Mutating an antibody interface against a MoaD/ThiS family protein

A glutamate on one strand of the target, a MoaD/ThiS family protein from the Asgard group, lies at the centre of this site, flanked by loops and a helix. The binder is an antibody Fv, numbered sequentially along each chain. Every structure and binding outcome described here comes from computation, not experiment.

Target sequence: MLIRFKSFGPLRRLLTTSELTLEMPEDATVNDVIHTIIESSGSDARQLLYDSGKFSGNFIVLVNKTDVDRLDGLNTRLSPGDQVIVLPHVQGG

Starting heavy and light chains: VH: QVQLVESGGGLVKPGGSLRLSCAASGFTFRIQLMNWVRQAPGKGLEWVGRIYQKVFGGTTDHAAPVKGRFAISRDDSENTLYLQMNSLKTEDTAVYYCTTPESFPTPDQRKMFHVWGQGTMVTVSS VL: DIQMTQSPSSLSASVGDRVTITCRAGQSVKGNINWYQQKPGKAPKLLIYAADTLTSGVPSRFSGSGSGTDFTLTISSLQREDFATYYCQQLGRVPSFGGGTKVEIK

Backbone model:
Amino acid sequence: MLIRFKSFGPLRRLLTTSELTLEMPEDATVNDVIHTIIESSGSDARQLLYDSGKFSGNFIVLVNKTDVDRLDGLNTRLSPGDQVIVLPHVQGG
Amino acid sequence: QVQLVESGGGLVKPGGSLRLSCAASGFTFRIQLMNWVRQAPGKGLEWVGRIYQKVFGGTTDHAAPVKGRFAISRDDSENTLYLQMNSLKTEDTAVYYCTTPESFPTPDQRKMFHVWGQGTMVTVSS
Amino acid sequence: DIQMTQSPSSLSASVGDRVTITCRAGQSVKGNINWYQQKPGKAPKLLIYAADTLTSGVPSRFSGSGSGTDFTLTISSLQREDFATYYCQQLGRVPSFGGGTKVEIK
Repeated sequence: MLIRFKSFGPLRRLLTTSELTLEMPEDATVNDVIHTIIESSGSDARQLLYDSGKFSGNFIVLVNKTDVDRLDGLNTRLSPGDQVIVLPHVQGG
Repeated sequence: QVQLVESGGGLVKPGGSLRLSCAASGFTFRIQLMNWVRQAPGKGLEWVGRIYQKVFGGTTDHAAPVKGRFAISRDDSENTLYLQMNSLKTEDTAVYYCTTPESFPTPDQRKMFHVWGQGTMVTVSS
Repeated sequence: DIQMTQSPSSLSASVGDRVTITCRAGQSVKGNINWYQQKPGKAPKLLIYAADTLTSGVPSRFSGSGSGTDFTLTISSLQREDFATYYCQQLGRVPSFGGGTKVEIK
């Protein structure tokens, strides 16, 4: 299936392309998209997005404009044509 | 610029073997699922097989007519996709394309670039 | 394997005509459908993915619709550059193409 990906802020500045179309397996998740993007940038993207193996709270991940925290988190399964967006998050405290 | 270039086609006898290559440039090859598609002269398109990204184990799938005879591999360090064709039959005669769904913004933004190569012709004939 | 039945196999049309091409899947494909355009001597070009999502840079006169087993590609006002052969493809476990529709000038 084909998935759209877009990034903003610090991640956008790391990636050579801020928008992509990716072909993924039918059962792919948001986490699979994130790992695919890390393969494009190597350790810099990994260090930005992860802290000690945990996805950073400094980022919001959307699927079709819905925050994955209101879905199944990074385990949210994707459908053909879904858009995955990663953007910076300002947290209180 | 985004480019795919197929090579290795030619004339081969039934039962023979051929190895096709697909050289990729201008995009991040290792993050894309890659496909082989063929088209017999005057006929429609036929999916041949695919190879997944490393994040999905780099596994392959093949169409039933070629399963067990064709093998797909990739070299992410060389940005190259391969199709090994063994036990070739006359019905394998076709133009072979490698494809990627890579899209990127252009200044025009209305110009979509999904990369198909120009193809390489494989002729299986006595 | 999922068989894709594409119709018509050919049609004749004039510039400005509304053109409709259909594909029927032998079983549900959950909207995992691509549409391609191919001109003679050239590689195919992806127009639409996920049944209805227009590829960037493709003119807005192209649209896709459908769900389950029945899918449609529509060209709202045919242009001279649209005379080509069109293919649908399902992207399930074993991808398969429809037989194609040749759109010819009347």

In the starting design, the first baseline, that glutamate is target E23. Heavy-chain L33 and P101 rest against it, heavy-chain N35 hydrogen bonds to it, and heavy-chain Q53 bonds to its backbone.

The heavy-chain Y52F mutant probably binds much less strongly. Y52, in CDR-H2, lies against target P25, whereas the mutant yields no reliable complex. Only a hydroxyl is removed, and the packing contact does not explain why this matters so much.

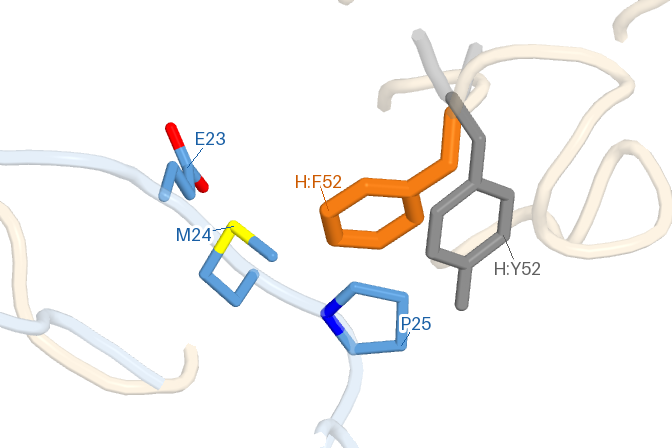
Heavy-chain Y52F beside target E23, M24 and P25, with the old side chain gray, the new one orange and target residues blue. Only one of the repeated predictions is pictured each time, with dashes for its possible hydrogen bonds; the text follows the consensus of the predictions, so the two can differ.

Following heavy-chain R30Y, predicted affinity is roughly maintained. R30, in CDR-H1, hydrogen bonds to the backbone of target E39 and S40. Tyrosine packs against both and bonds instead to target S41 and the I37 backbone, while neighbouring contacts rearrange. One set of polar contacts apparently substitutes for another, and the baseline keeps arginine.

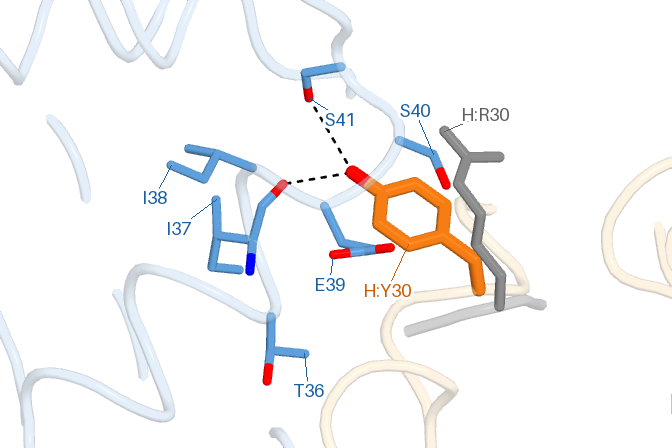
Heavy-chain R30Y with target T36 through S41.

With light-chain K30F and Y49D together, computed affinity decreases sharply. K30 only grazes target P80, but the framework residue Y49 packs against target L2 and R4. No dependable pose remains. Replacing a broad ring with a short acid plausibly strips that packing, although the two mutations cannot be separated.

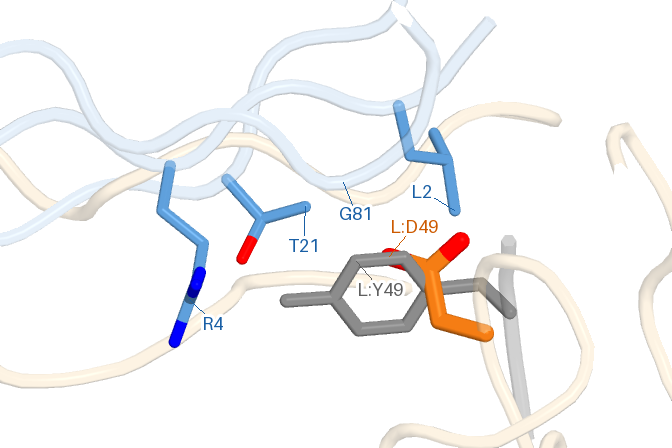
Light-chain Y49D, overlaid on the earlier pose, with target L2, R4, T21 and G81.

Heavy-chain Q32L seems, in the model, to hurt binding badly. Q32, in CDR-H1, hydrogen bonds to the backbone of target T21. A leucine side chain cannot make such a bond, which may be why the mutant finds no convincing placement.

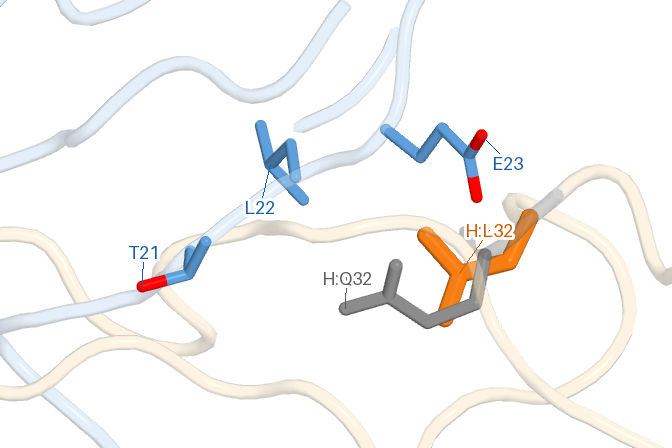
Heavy-chain Q32L, overlaid on the earlier pose, with target T21, L22 and E23.

Heavy-chain Q32K is informative because it is predicted to impair binding severely. Lysine can donate hydrogen bonds, yet it too gives no reliable complex. Taken with leucine, this suggests that the T21 backbone suits the reach and neutrality of glutamine's amide.

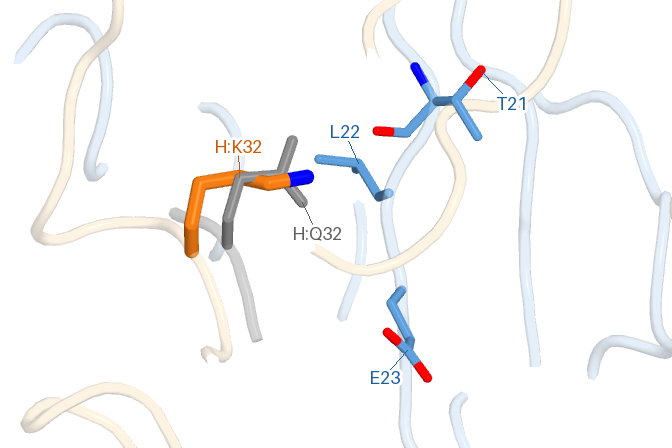
Heavy-chain Q32K, overlaid on the earlier pose, with target T21, L22 and E23.

The light-chain Y49E mutant probably binds far less strongly. Glutamate could in principle pair with target R4, but no credible pose emerges. This time the mutation stands alone, so the likely lesson is that an opposite charge cannot replace the ring's packing on target L2 and R4.

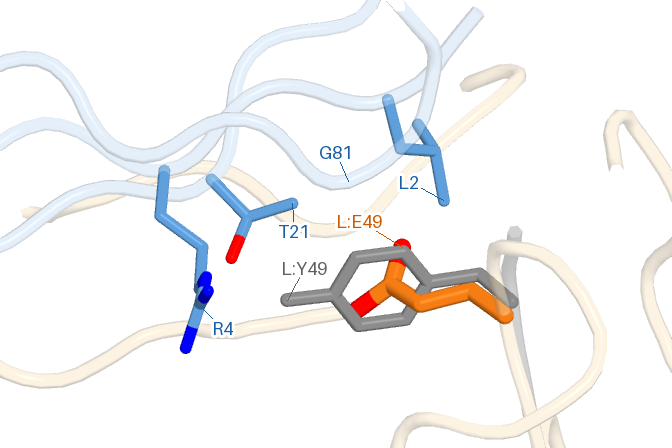
Light-chain Y49E, overlaid on the earlier pose, with target L2, R4, T21 and G81.

After light-chain G92Y, expected affinity falls far below the baseline. G92, in CDR-L3, just brushes target E26, and with tyrosine the complex cannot be modelled confidently. The slight contact need not mean spare room: a large ring may crowd the target or distort the CDR.

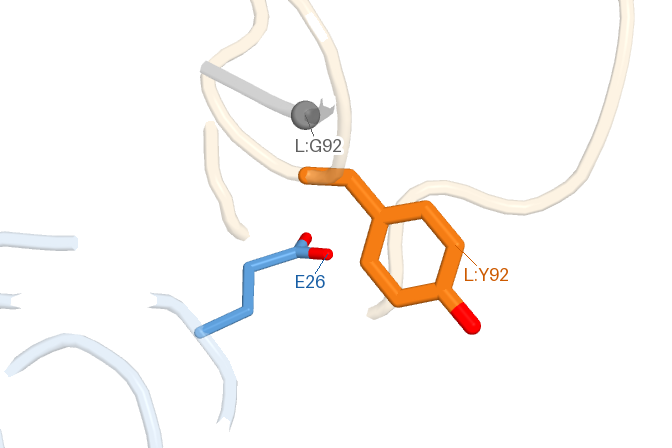
Light-chain G92Y, overlaid on the earlier pose, with target E26.

The heavy-chain P105E mutant's predicted affinity increases, and it becomes the baseline. Neither residue at this CDR-H3 position holds a steady target contact, but nearby heavy-chain P101 gains packing against target T21 and L22. The effect appears indirect, perhaps because removing a proline lets the loop settle differently.

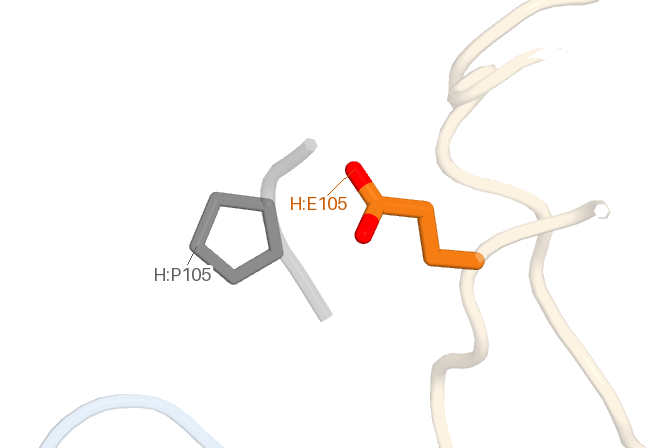
Heavy-chain P105E, with the old binder overlaid on the new pose and no target residue close enough to draw.

Heavy-chain F113M with light-chain P95Y seems to help modelled binding, and both are carried forward. In CDR-H3, F113 hardly reaches target T21, whereas the flexible methionine packs against it. In CDR-L3, P95 has no lasting target contact, whereas tyrosine both packs on target E23 and hydrogen bonds to it, as befits a hydroxyl near a carboxylate. Either mutation, or both, could account for the gain.

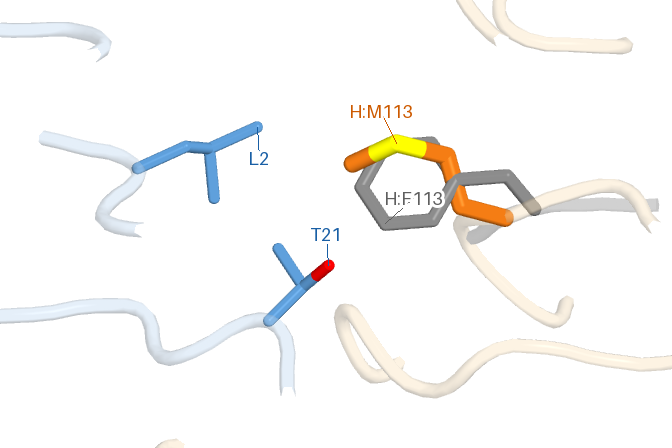
Heavy-chain F113M with target L2 and T21.

The pairing of heavy-chain Y52R and V55A is of interest because it greatly impairs predicted binding. In the baseline these CDR-H2 residues pack against target P25 and H35, respectively; the mutant has no trustworthy pose. Losing a ring and shortening a hydrophobic side chain may each weaken this packing, but their shares are unknown.

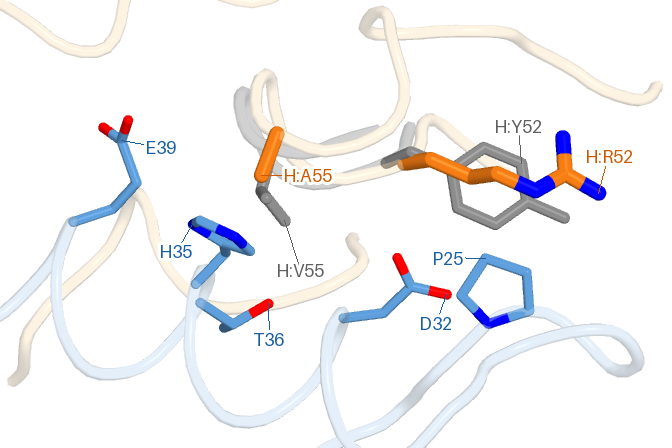
Heavy-chain Y52R and V55A with target P25, D32, H35, T36 and E39.

The mutant combining heavy-chain F56H and light-chain G92Y probably binds much less strongly. F56, in CDR-H2, covers target M24, P25 and D32, and G92 skims target E26. No reliable complex forms in the model. Histidine is more polar than phenylalanine, but G92Y was already disruptive alone, so little can be concluded about F56H.

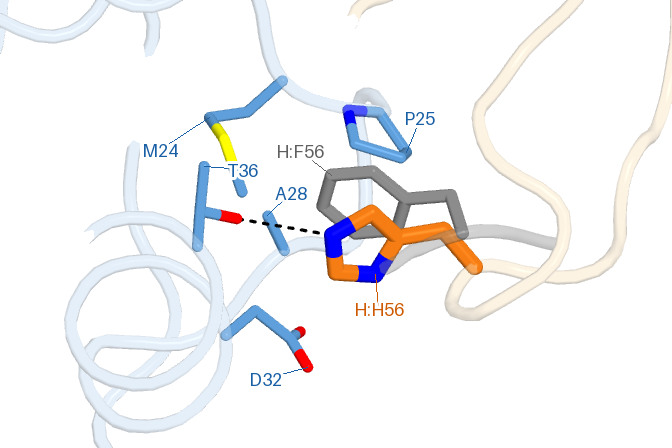
Heavy-chain F56H with target M24, P25, A28, D32 and T36.

Following heavy-chain L33F and light-chain Y95L, computed affinity drops steeply. Both original residues pack on target E23, Y95 also hydrogen bonds to it, and the mutant cannot be placed with confidence. Added bulk at heavy-chain position 33 and the lost light-chain hydroxyl are both plausible causes.

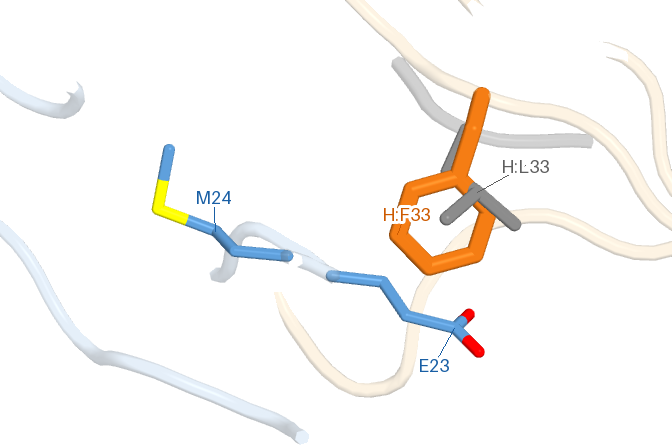
Heavy-chain L33F, overlaid on the earlier pose, with target E23 and M24.

The heavy-chain L33A mutant's predicted affinity increases greatly, making it the new baseline. Alanine, in CDR-H1, still packs against target E23. Heavy-chain I31 gains contact with target L20, Y52 with target M24, and F56 with target A28, while heavy-chain T28 leaves target S40. The smaller side chain seems to let the surrounding loops sit closer, a reading consistent with the poor result of the mutant containing phenylalanine here.

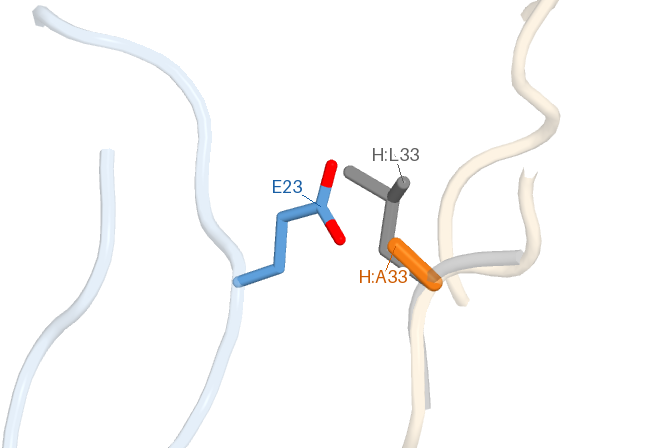
Heavy-chain L33A with target E23.

Light-chain G92A seems binding-neutral in the model and is not retained. Like glycine, alanine scarcely touches target E26. Light-chain N32 loses its hydrogen bond to that residue, while heavy-chain T28 regains target S40. The position apparently has room for a methyl group, though not for a tyrosine ring.

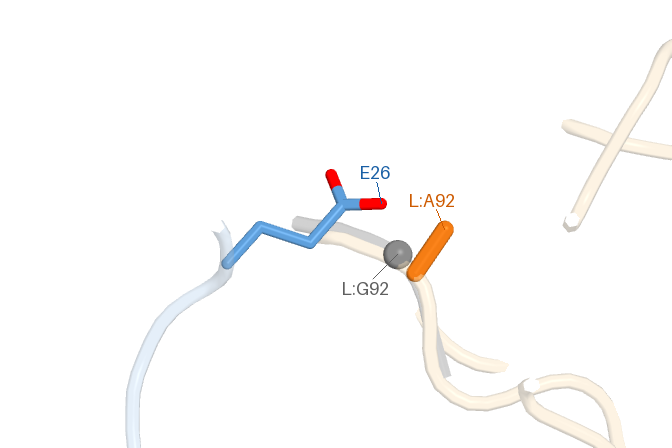
Light-chain G92A with target E26.

Heavy-chain F56L with light-chain N32L merits attention because it is expected to impair binding. Heavy-chain L56 keeps target M24, P25 and D32 but no longer reaches A28. In CDR-L1, light-chain L32 keeps target P80 but loses asparagine's packing on M1 and hydrogen bond to E26. The pose shifts, and heavy-chain R50 forms a salt bridge with target E23, while heavy-chain I31 and M113 lose target L20 and T21. The new bridge apparently cannot offset these losses, which belong to the pair jointly.

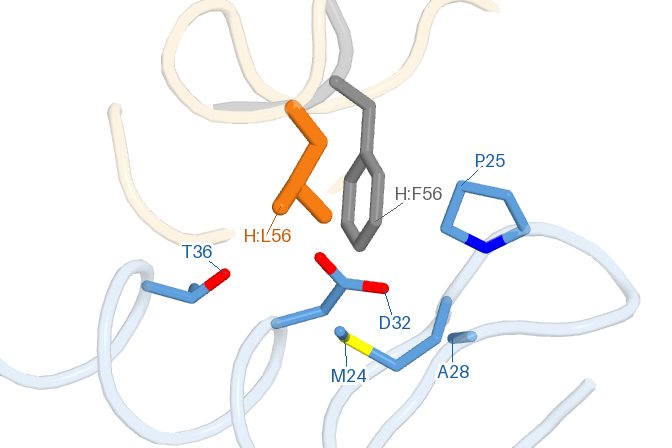
Heavy-chain F56L with target M24, P25, A28, D32 and T36.

The best design overall therefore carries heavy-chain L33A, P105E and F113M with light-chain P95Y. Its interface is modelled confidently, and it is predicted to bind far better than the starting design.

Final heavy and light chains: VH: QVQLVESGGGLVKPGGSLRLSCAASGFTFRIQAMNWVRQAPGKGLEWVGRIYQKVFGGTTDHAAPVKGRFAISRDDSENTLYLQMNSLKTEDTAVYYCTTPESFETPDQRKMMHVWGQGTMVTVSS VL: DIQMTQSPSSLSASVGDRVTITCRAGQSVKGNINWYQQKPGKAPKLLIYAADTLTSGVPSRFSGSGSGTDFTLTISSLQREDFATYYCQQLGRVYSFGGGTKVEIK

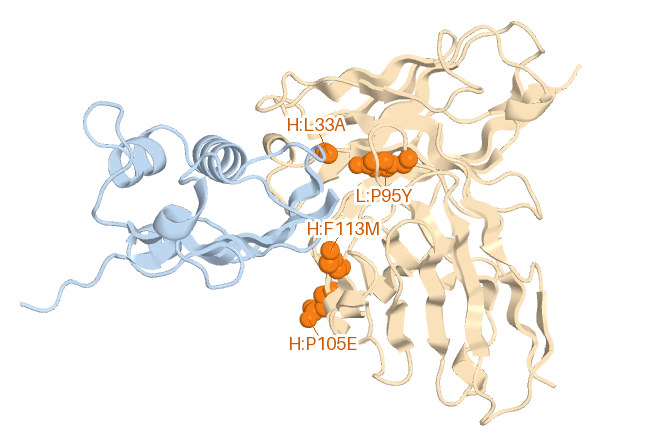
The final complex, with the target pale blue, the binder pale orange and the side chains that differ from the start as orange spheres.

The predictions favor a binder that surrounds target E23 with hydrogen-bonding partners, here heavy-chain N35 and Q53 and light-chain Y95, while keeping heavy-chain position 33 small. Target T21 is served by heavy-chain glutamine 32 at its backbone and methionine 113 alongside. Aromatic side chains suit the flanks: heavy-chain Y52 and F56 over target M24 and P25, and light-chain Y49 over target L2 and R4. Heavy-chain position 30 accepts arginine or tyrosine at the helix, and glutamate is preferred to proline at heavy-chain 105 despite making no steady contact. The predictions argue against acids at light-chain 49, tyrosine at light-chain 92, leucine or lysine at heavy-chain 32, and even the loss of the hydroxyl from heavy-chain Y52.